# Reading a nanobody interface on ribosomal protein bS16

The surface this nanobody covers on bacterial small ribosomal subunit protein bS16 spans several strands, the helices beside them and the surrounding loops. It mixes aromatic and aliphatic side chains with arginines, lysines and some acidic and small polar residues. Every structure and binding outcome here is computed, and none is measured.

Target sequence: MVVIRMARGGAKKRPFYHIVVADSRSRRDGRFIERLGFYNPIGAVAELRIDKERAAYWLSQGAQPSDTVAGFLKKEGVSKTGVASV

Starting nanobody: EVQLVESGGGLVQPGRSLTLSCAASGFTVSTYIMGWYRQAPGKQRELVAAIIDDLTYYIDSVRGRFTISRDNAKNSIYLQMNSLRPEDTALYYCARTDFIAGTGSLEHYWGQGTQVTVSS

The predicted pose of the binder on its target:
Amino acid sequence: MVVIRMARGGAKKRPFYHIVVADSRSRRDGRFIERLGFYNPIGAVAELRIDKERAAYWLSQGAQPSDTVAGFLKKEGVSKTGVASV
Amino acid sequence: EVQLVESGGGLVQPGRSLTLSCAASGFTVSTYIMGWYRQAPGKQRELVAAIIDDLTYYIDSVRGRFTISRDNAKNSIYLQMNSLRPEDTALYYCARTDFIAGTGSLEHYWGQGTQVTVSS
Repeated sequence: MVVIRMARGGAKKRPFYHIVVADSRSRRDGRFIERLGFYNPIGAVAELRIDKERAAYWLSQGAQPSDTVAGFLKKEGVSKTGVASV
Repeated sequence: EVQLVESGGGLVQPGRSLTLSCAASGFTVSTYIMGWYRQAPGKQRELVAAIIDDLTYYIDSVRGRFTISRDNAKNSIYLQMNSLRPEDTALYYCARTDFIAGTGSLEHYWGQGTQVTVSS
């Protein structure tokens, strides 16, 4: 099963999370199919970014987002049918 | 209406433990990035721990001593604080982290905070 989930990345002292497409059987922080974006909760400007068109593509292919990623995608207007203006 | 209500703070001696609780209403905690922040007198509010789906994060000064957890049935998050030190003294806030769509910028919804004081 293909999933869209967060995986820990970045330096040990400055956490950074990737938003990745992966096989659900893969280790969370290991191999993935595609990186869609990131979440950086720390720093002068905390930031979240996601590639909306690639996310919509993977949703159309049946990828299952985690609860938190699903919330992000919904707020950004991303669904399996495409990207809506927000 | 989004509400976050912290509880569990108090005055304790160094080396003791406290559990902070945050009851949320108006949203489901499991679909958001939730965290605990703290603000010591004269300092800026800093992230202490966060929970994102099944991932947890801790700043270095609390790693191994503090544990964040989530209970979806009670729509609540917790912070177990063990081996407390005087430098942990602060007002502790529960937070829901949101982003502003289209910009990637973040904003937080805060509770009123619960005071933790660690002194001999």

Numbering runs sequentially along each chain, without an antibody scheme. At the start, the binder's CDR1 lies against target Y39 and F72, its CDR2 covers target M6, Y17, R28 and T68, and its CDR3 reaches target A46, L48, K75 and E76. Each trial edits the binder, starting from the running best, and is compared with that design.

## Trial 1: I33M

Binder I33 in CDR1 rests on target Y39 and F72. What happens when this branched side chain becomes a longer methionine?

Predicted affinity increases greatly, and this design becomes the running best. M33 keeps target Y39 and trades F72 for P41, while binder L55 gains target R8 and binder Y57 gains target R14. In this setting, the flexible side chain may let the neighbouring loop settle differently.

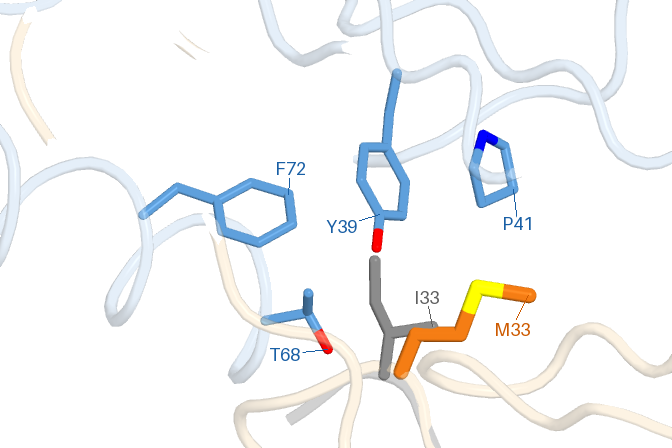
I33M beside target Y39, P41, T68 and F72, with the old side chain gray, the new one orange and target residues blue. Throughout, dashed lines are the polar contacts of just the one model drawn; only those that persist from model to model count as bonds in the text.

## Trial 2: Y57D

In CDR2, binder Y57 lies against target R14 and P15. How does an aspartate compare?

The variant is less likely to bind, by the model, so Y57 stays. D57 keeps target P15 and forms a salt bridge with target R8, but the R14 contact goes, and binder L55 loses R8. Here the charge pair apparently does not repay the lost packing.

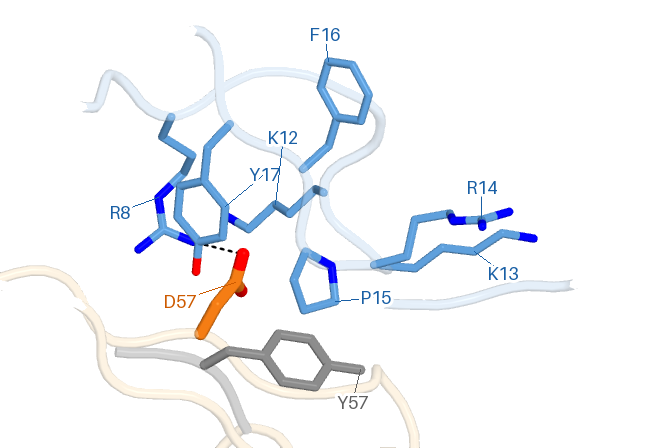
Y57D among target R8, R14, P15 and Y17.

## Trial 3: G104N+L106I

Binder G104 hydrogen-bonds to target L48, backbone to backbone, and binder L106 touches target Y39, P41, A46 and E47. What do asparagine and isoleucine do to this stretch of CDR3?

The pair is expected to reduce affinity and is dropped. N104 loses the backbone bond and only grazes target A46 and E47, and I106 retains just P41 and A46. Binder G102 also loses its hydrogen bond to target E76. The loop probably fits less closely, though either edit could be responsible.

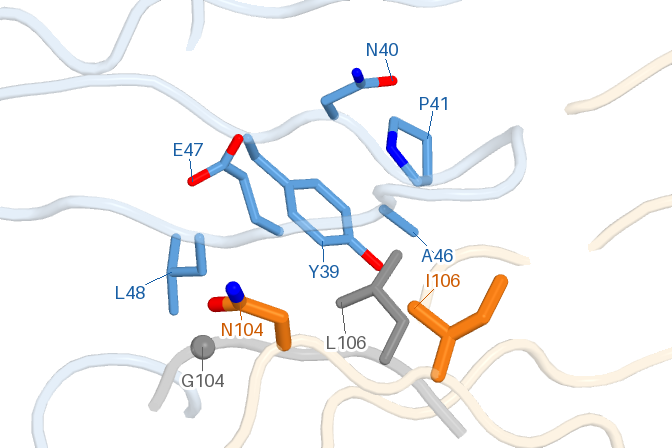
G104N+L106I with target Y39, P41, A46, E47 and L48.

## Trial 4: D54E+D98W+L106M

Binder D54 and D98 form salt bridges with target R28 and K75, respectively, while binder L106 sits on the patch around target Y39 and A46. What follows from a longer acid, a tryptophan and a methionine in their places?

Predicted affinity decreases sharply, and the running best stands. The nanobody can no longer be placed reliably, so its new contacts are unknown. Removing the charge that paired with target K75 is one plausible cost.

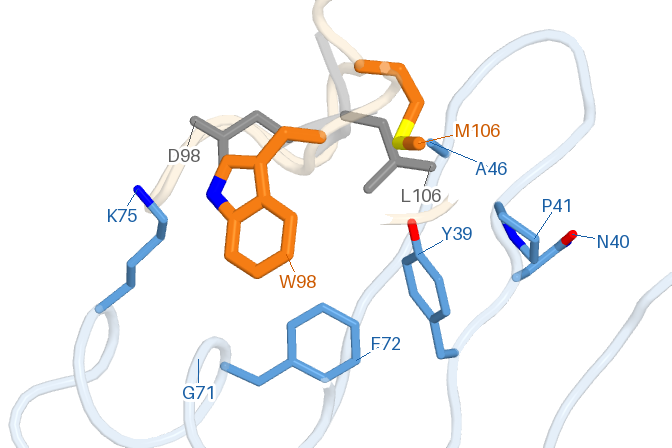
D98W and L106M near target Y39, P41, A46, F72 and K75.

## Trial 5: S105R

Binder S105 only brushes target A46. Does a long, positively charged arginine make a difference?

Predicted affinity stays about the same, and the edit is not kept. R105 makes the same glancing contact, which suggests that its extra length lies mostly in solvent.

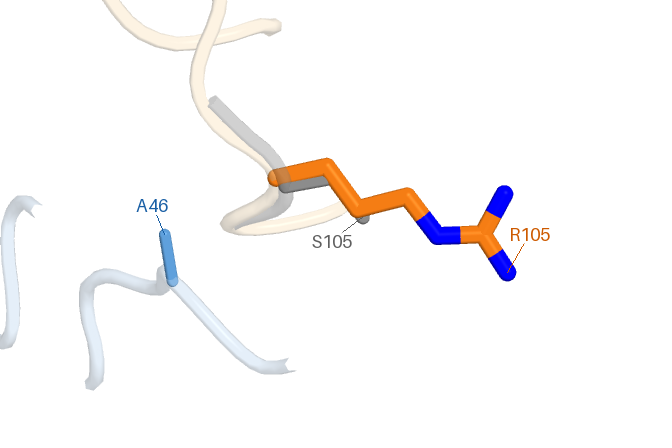
S105R next to target A46.

## Trial 6: D53Q+F99Y+L106S

Binder D53 hydrogen-bonds to target S66 and T68, binder F99 lies among target L48, F72, K75 and E76, and binder L106 covers the patch by target Y39. How do glutamine, tyrosine and serine fare there?

By the model, this variant is far less likely to bind, and it is set aside. No dependable arrangement of the complex emerges. The edits may disturb close hydrogen bonds and put hydroxyls against nonpolar surface, but their effects cannot be separated.

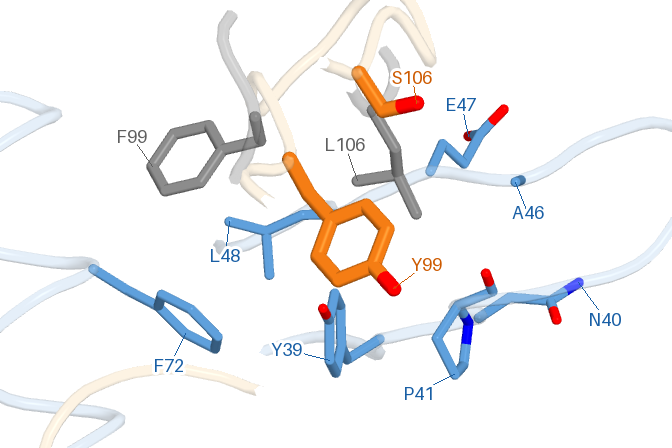
F99Y and L106S, laid onto the earlier design's pose, with target Y39, A46, L48 and F72.

## Trial 7: I52L+D54E+Y57S

Binder I52 nestles among target M6, Y17, Y39 and T68, binder D54 pairs with target R28, and binder Y57 meets target R14 and P15. What if CDR2 takes two conservative edits and swaps that tyrosine for serine?

Together they are expected to reduce affinity greatly, and none is kept. The binding geometry becomes uncertain, so contacts offer no explanation. Altered branching, a longer acid and a missing ring could each contribute.

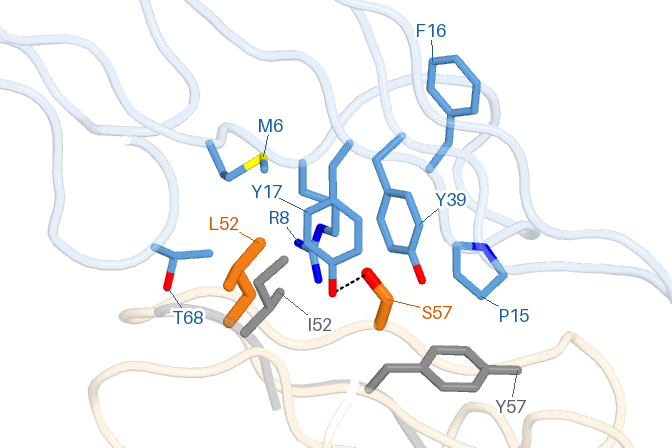
I52L and Y57S with target M6, P15, Y17, Y39 and T68.

## Trial 8: T31N+Y57N

Binder T31 touches target D67, and binder Y57 leans on target R14 and P15. What comes of asparagine at both positions?

A large decrease in predicted affinity leaves the running best unchanged. The model finds no convincing placement. Losing the tyrosine's packing may matter, as trial 2 suggests, but T31N could share the blame.

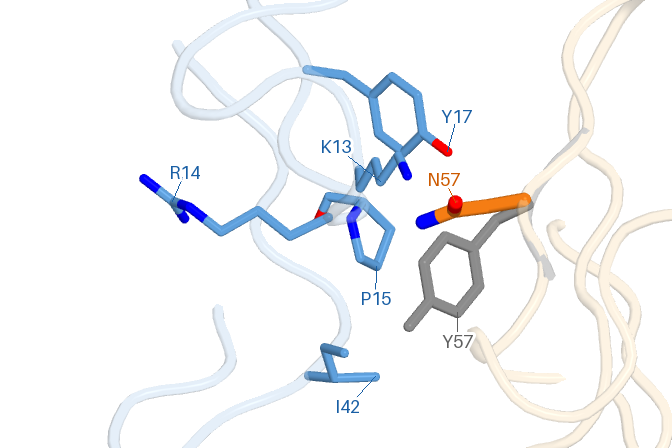
Y57N, superimposed on the earlier design's pose, near target K13, R14, P15 and Y17.

## Trial 9: Y57L+G102M

Binder Y57 contacts target R14 and P15, while binder G102 makes a backbone hydrogen bond to target E76. How does the interface respond to leucine and methionine, respectively?

The design is much less likely to bind, by the model, and is discarded. Its contacts cannot be read with confidence. Leucine may substitute poorly for a flat ring, or CDR3 may need glycine's backbone freedom.

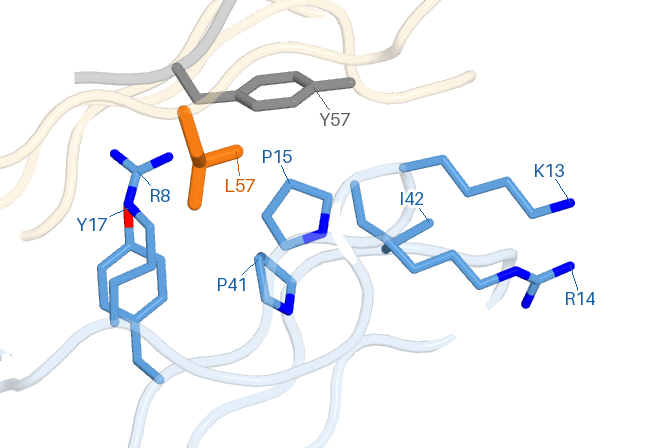
Y57L beside target R8, R14, P15 and Y17.

## Trial 10: L55E

Binder L55 is tucked against target M6, R8, Y17 and R28. With arginines so close, what does glutamate do?

Predicted affinity decreases steeply, so leucine remains. No reliable complex is modelled, but this lone edit accounts for the loss. The site probably calls for nonpolar packing, and burying a carboxylate against target M6 and Y17 may cost more than the arginines return.

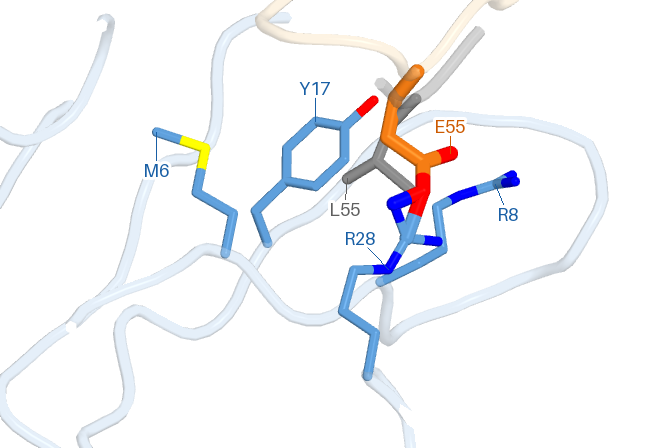
L55E among target M6, R8, Y17 and R28.

## Trial 11: D54F+G102H

Binder D54 has its salt bridge to target R28, and binder G102 its backbone bond to target E76. What is the effect of a ring at each position?

The combination is expected to reduce affinity severely and is not carried forward. The nanobody's position is left unresolved. Phenylalanine cannot form the salt bridge and histidine may strain the loop, though neither effect is isolated.

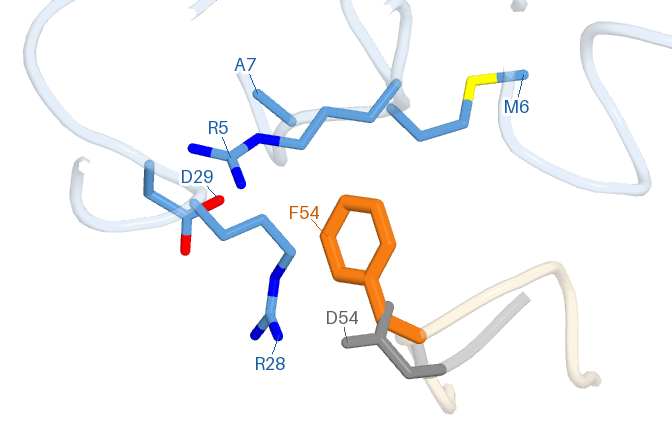
D54F, laid onto the earlier design's pose, with target M6, A7, R28 and D29.

## Trial 12: D53H

Binder D53 hydrogen-bonds to target S66 and to both the side chain and backbone of target T68. How does histidine, also capable of hydrogen bonding, behave here?

By the model, binding becomes far less likely, and D53 stays. There is no trustworthy structure to inspect. A compact carboxylate suits the hydroxyls and exposed backbone amides at the start of a helix, and a bulkier, mostly neutral ring probably cannot reproduce that fit.

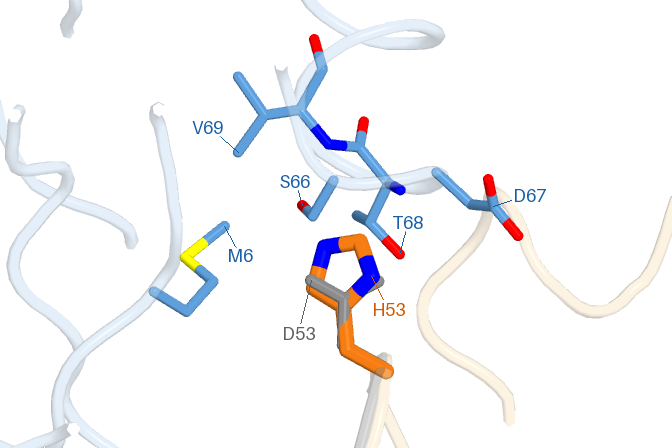
D53H, overlaid on the earlier design's pose, beside target S66, D67 and T68.

## Trial 13: Y57D+F99L+S105R

Binder Y57 rests on target R14 and P15, binder F99 on target L48, F72, K75 and E76, and binder S105 skims target A46. What happens when two earlier edits return alongside leucine at 99?

Predicted affinity increases, and all three enter the running best. D57 touches target R8 and P15 without a salt bridge, and R105 still only skims A46. L99 keeps target L48, E76 and the backbone bond to K75 but leaves F72, while binder M33 gains target L48 and F72.

The smaller leucine may make room for the methionine. Since neither Y57D nor S105R helps alone, the gain seems to need F99L, by itself or in combination.

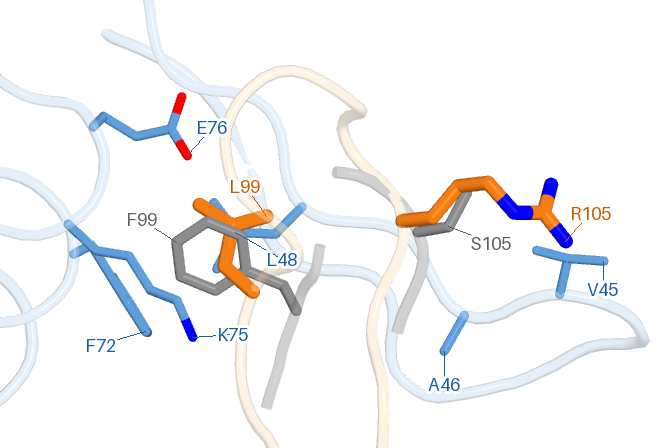
F99L and S105R with target A46, L48, F72, K75 and E76.

## Trial 14: I52F

Binder I52 occupies the space between target M6, Y17, Y39 and T68. How does a larger, aromatic side chain sit there?

The edit is expected to reduce affinity, so isoleucine is retained. F52 touches target M6 and Y17 but loses Y39 and T68. Although binder D57 gains a salt bridge to target R8 and a hydrogen bond to Y17, the ring appears to match this hollow less well.

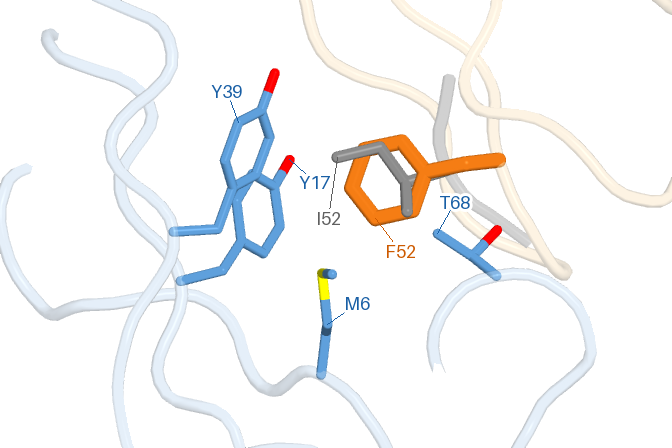
I52F among target M6, Y17, Y39 and T68.

## Trial 15: S30N+I52M+A101R

Binder S30 lightly meets target D67 and T68, binder I52 contacts target M6, Y17, Y39 and T68, and binder A101 touches target V86. What do longer side chains at all three bring?

Predicted affinity decreases greatly, and the running best holds. N30 hydrogen-bonds to target D67, M52 keeps its predecessor's partners, and R101 adds target K75. However, binder M33 loses target L48 and F72, and binder L99 loses its backbone bond to K75. Those losses may outweigh the gains, though the contacts do not fully explain so large a drop.

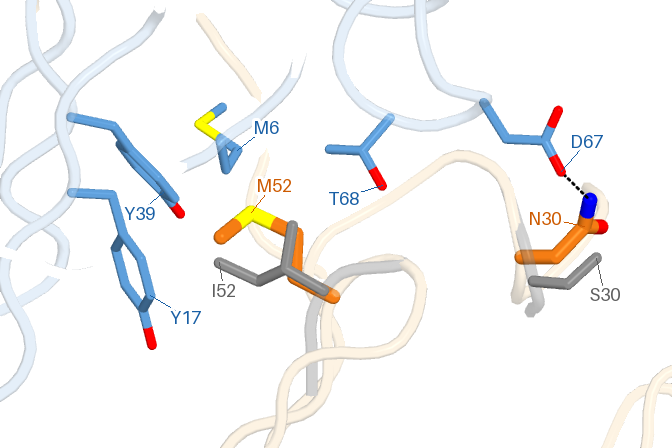
S30N and I52M with target M6, Y17, Y39, D67 and T68.

## Trial 16: M33I+L106A

Binder M33 now lies on target Y39, L48 and F72, and binder L106 on target Y39, A46 and E47. What results from restoring isoleucine at 33 and shortening 106 to alanine?

This pair is expected to enhance affinity and gives the new running best. I33 contacts target M6, Y39 and F72, and A106 forms a backbone-to-backbone hydrogen bond with target A46. Binder D57 also gains a salt bridge to target R8 and a hydrogen bond to Y17.

Alanine may let the backbones approach more closely. Trial 1 favors methionine at 33, so either that preference depends on its neighbours or L106A outweighs the reversal.

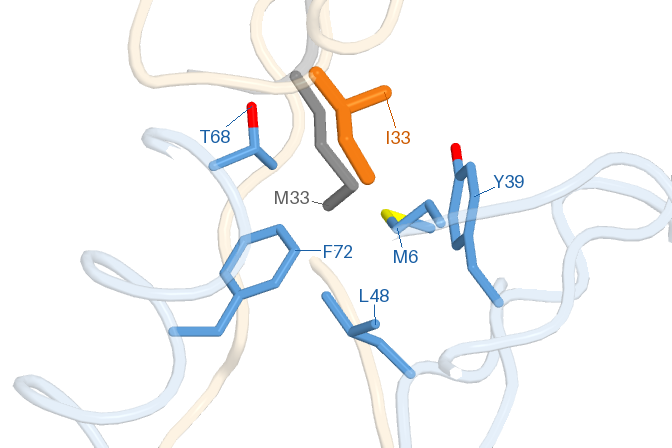
M33I beside target M6, Y39, L48 and F72.

## Trial 17: D57F

Binder D57 now pairs with target R8 and hydrogen-bonds to target Y17. What happens when an aromatic ring returns, this time as phenylalanine?

The variant is far less likely to bind, by the model, and aspartate stays. F57 rests on target P15 and Y17 but makes neither polar interaction. These bonds seem valuable in this background, even though tyrosine outranks aspartate in the setting of trial 2.

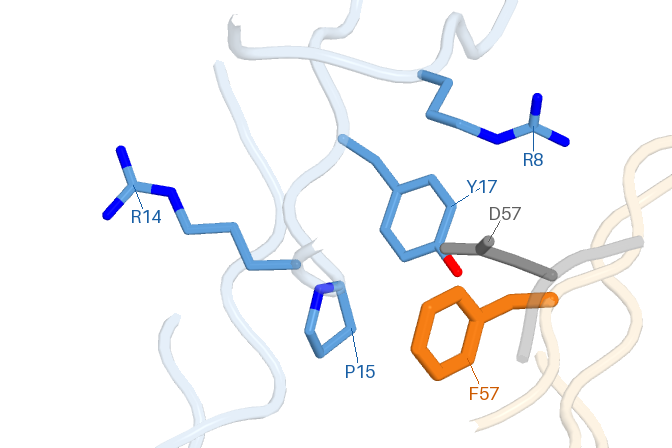
D57F with target R8, R14, P15 and Y17.

## Trial 18: L55F

Binder L55 lies against target A7, R8, Y17 and R28. How does phenylalanine, also nonpolar but bulkier, compare?

Predicted affinity decreases, and the edit is dropped. F55 keeps target Y17 and R28 and gains M6, but loses A7 and R8, while binder I52 loses target T68. The rigid ring may nudge CDR2 out of its closer fit.

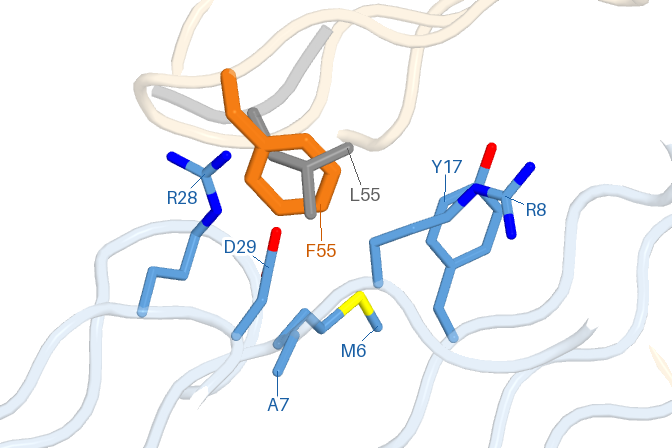
L55F among target M6, A7, R8, Y17 and R28.

## The overall best: Y57D+F99L+S105R+L106A

The best design comes from trial 16, with position 33 back at its original isoleucine. Its predicted affinity is far above that of the start, and its interface is modelled with confidence.

Final nanobody: EVQLVESGGGLVQPGRSLTLSCAASGFTVSTYIMGWYRQAPGKQRELVAAIIDDLTDYIDSVRGRFTISRDNAKNSIYLQMNSLRPEDTALYYCARTDLIAGTGRAEHYWGQGTQVTVSS

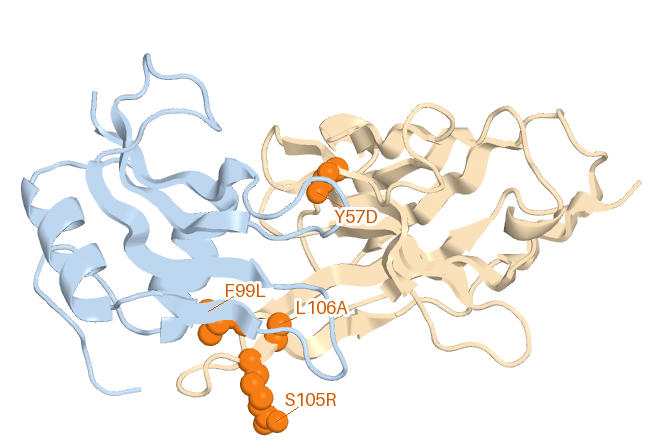
The whole final complex, with the target pale blue, the binder pale orange and side chains that differ from the start as orange spheres.

## What bS16 wants from a binder

In CDR2, the predictions favor medium-sized aliphatic side chains beside short acids. Binder I52 and L55 cover the surface around target M6 and Y17, binder D53 bonds to target S66 and T68, and binder D54 pairs with target R28. Aspartate at binder 57 engages target R8 and Y17, but it is favored only in designs that also carry the CDR3 edits.

Around target Y39, L48 and F72, they favor nonpolar side chains at binder 33 and 99, with isoleucine and leucine in the best combination. Binder D98 pairs with target K75. Much of CDR3 holds through backbone hydrogen bonds, with small binder residues G102, G104 and A106 meeting target E76, L48 and A46, respectively. Binder 105 accepts serine or arginine.

Single edits to the binder argue against phenylalanine at 52, 55 or 57, glutamate at 55 and histidine at 53. Replacing binder D54, D98, G102 or G104 also looks unfavorable, though that evidence comes only from combined edits. Overall, the predictions favor a close fit and well-placed acids over added bulk, with each edit judged alongside its neighbours.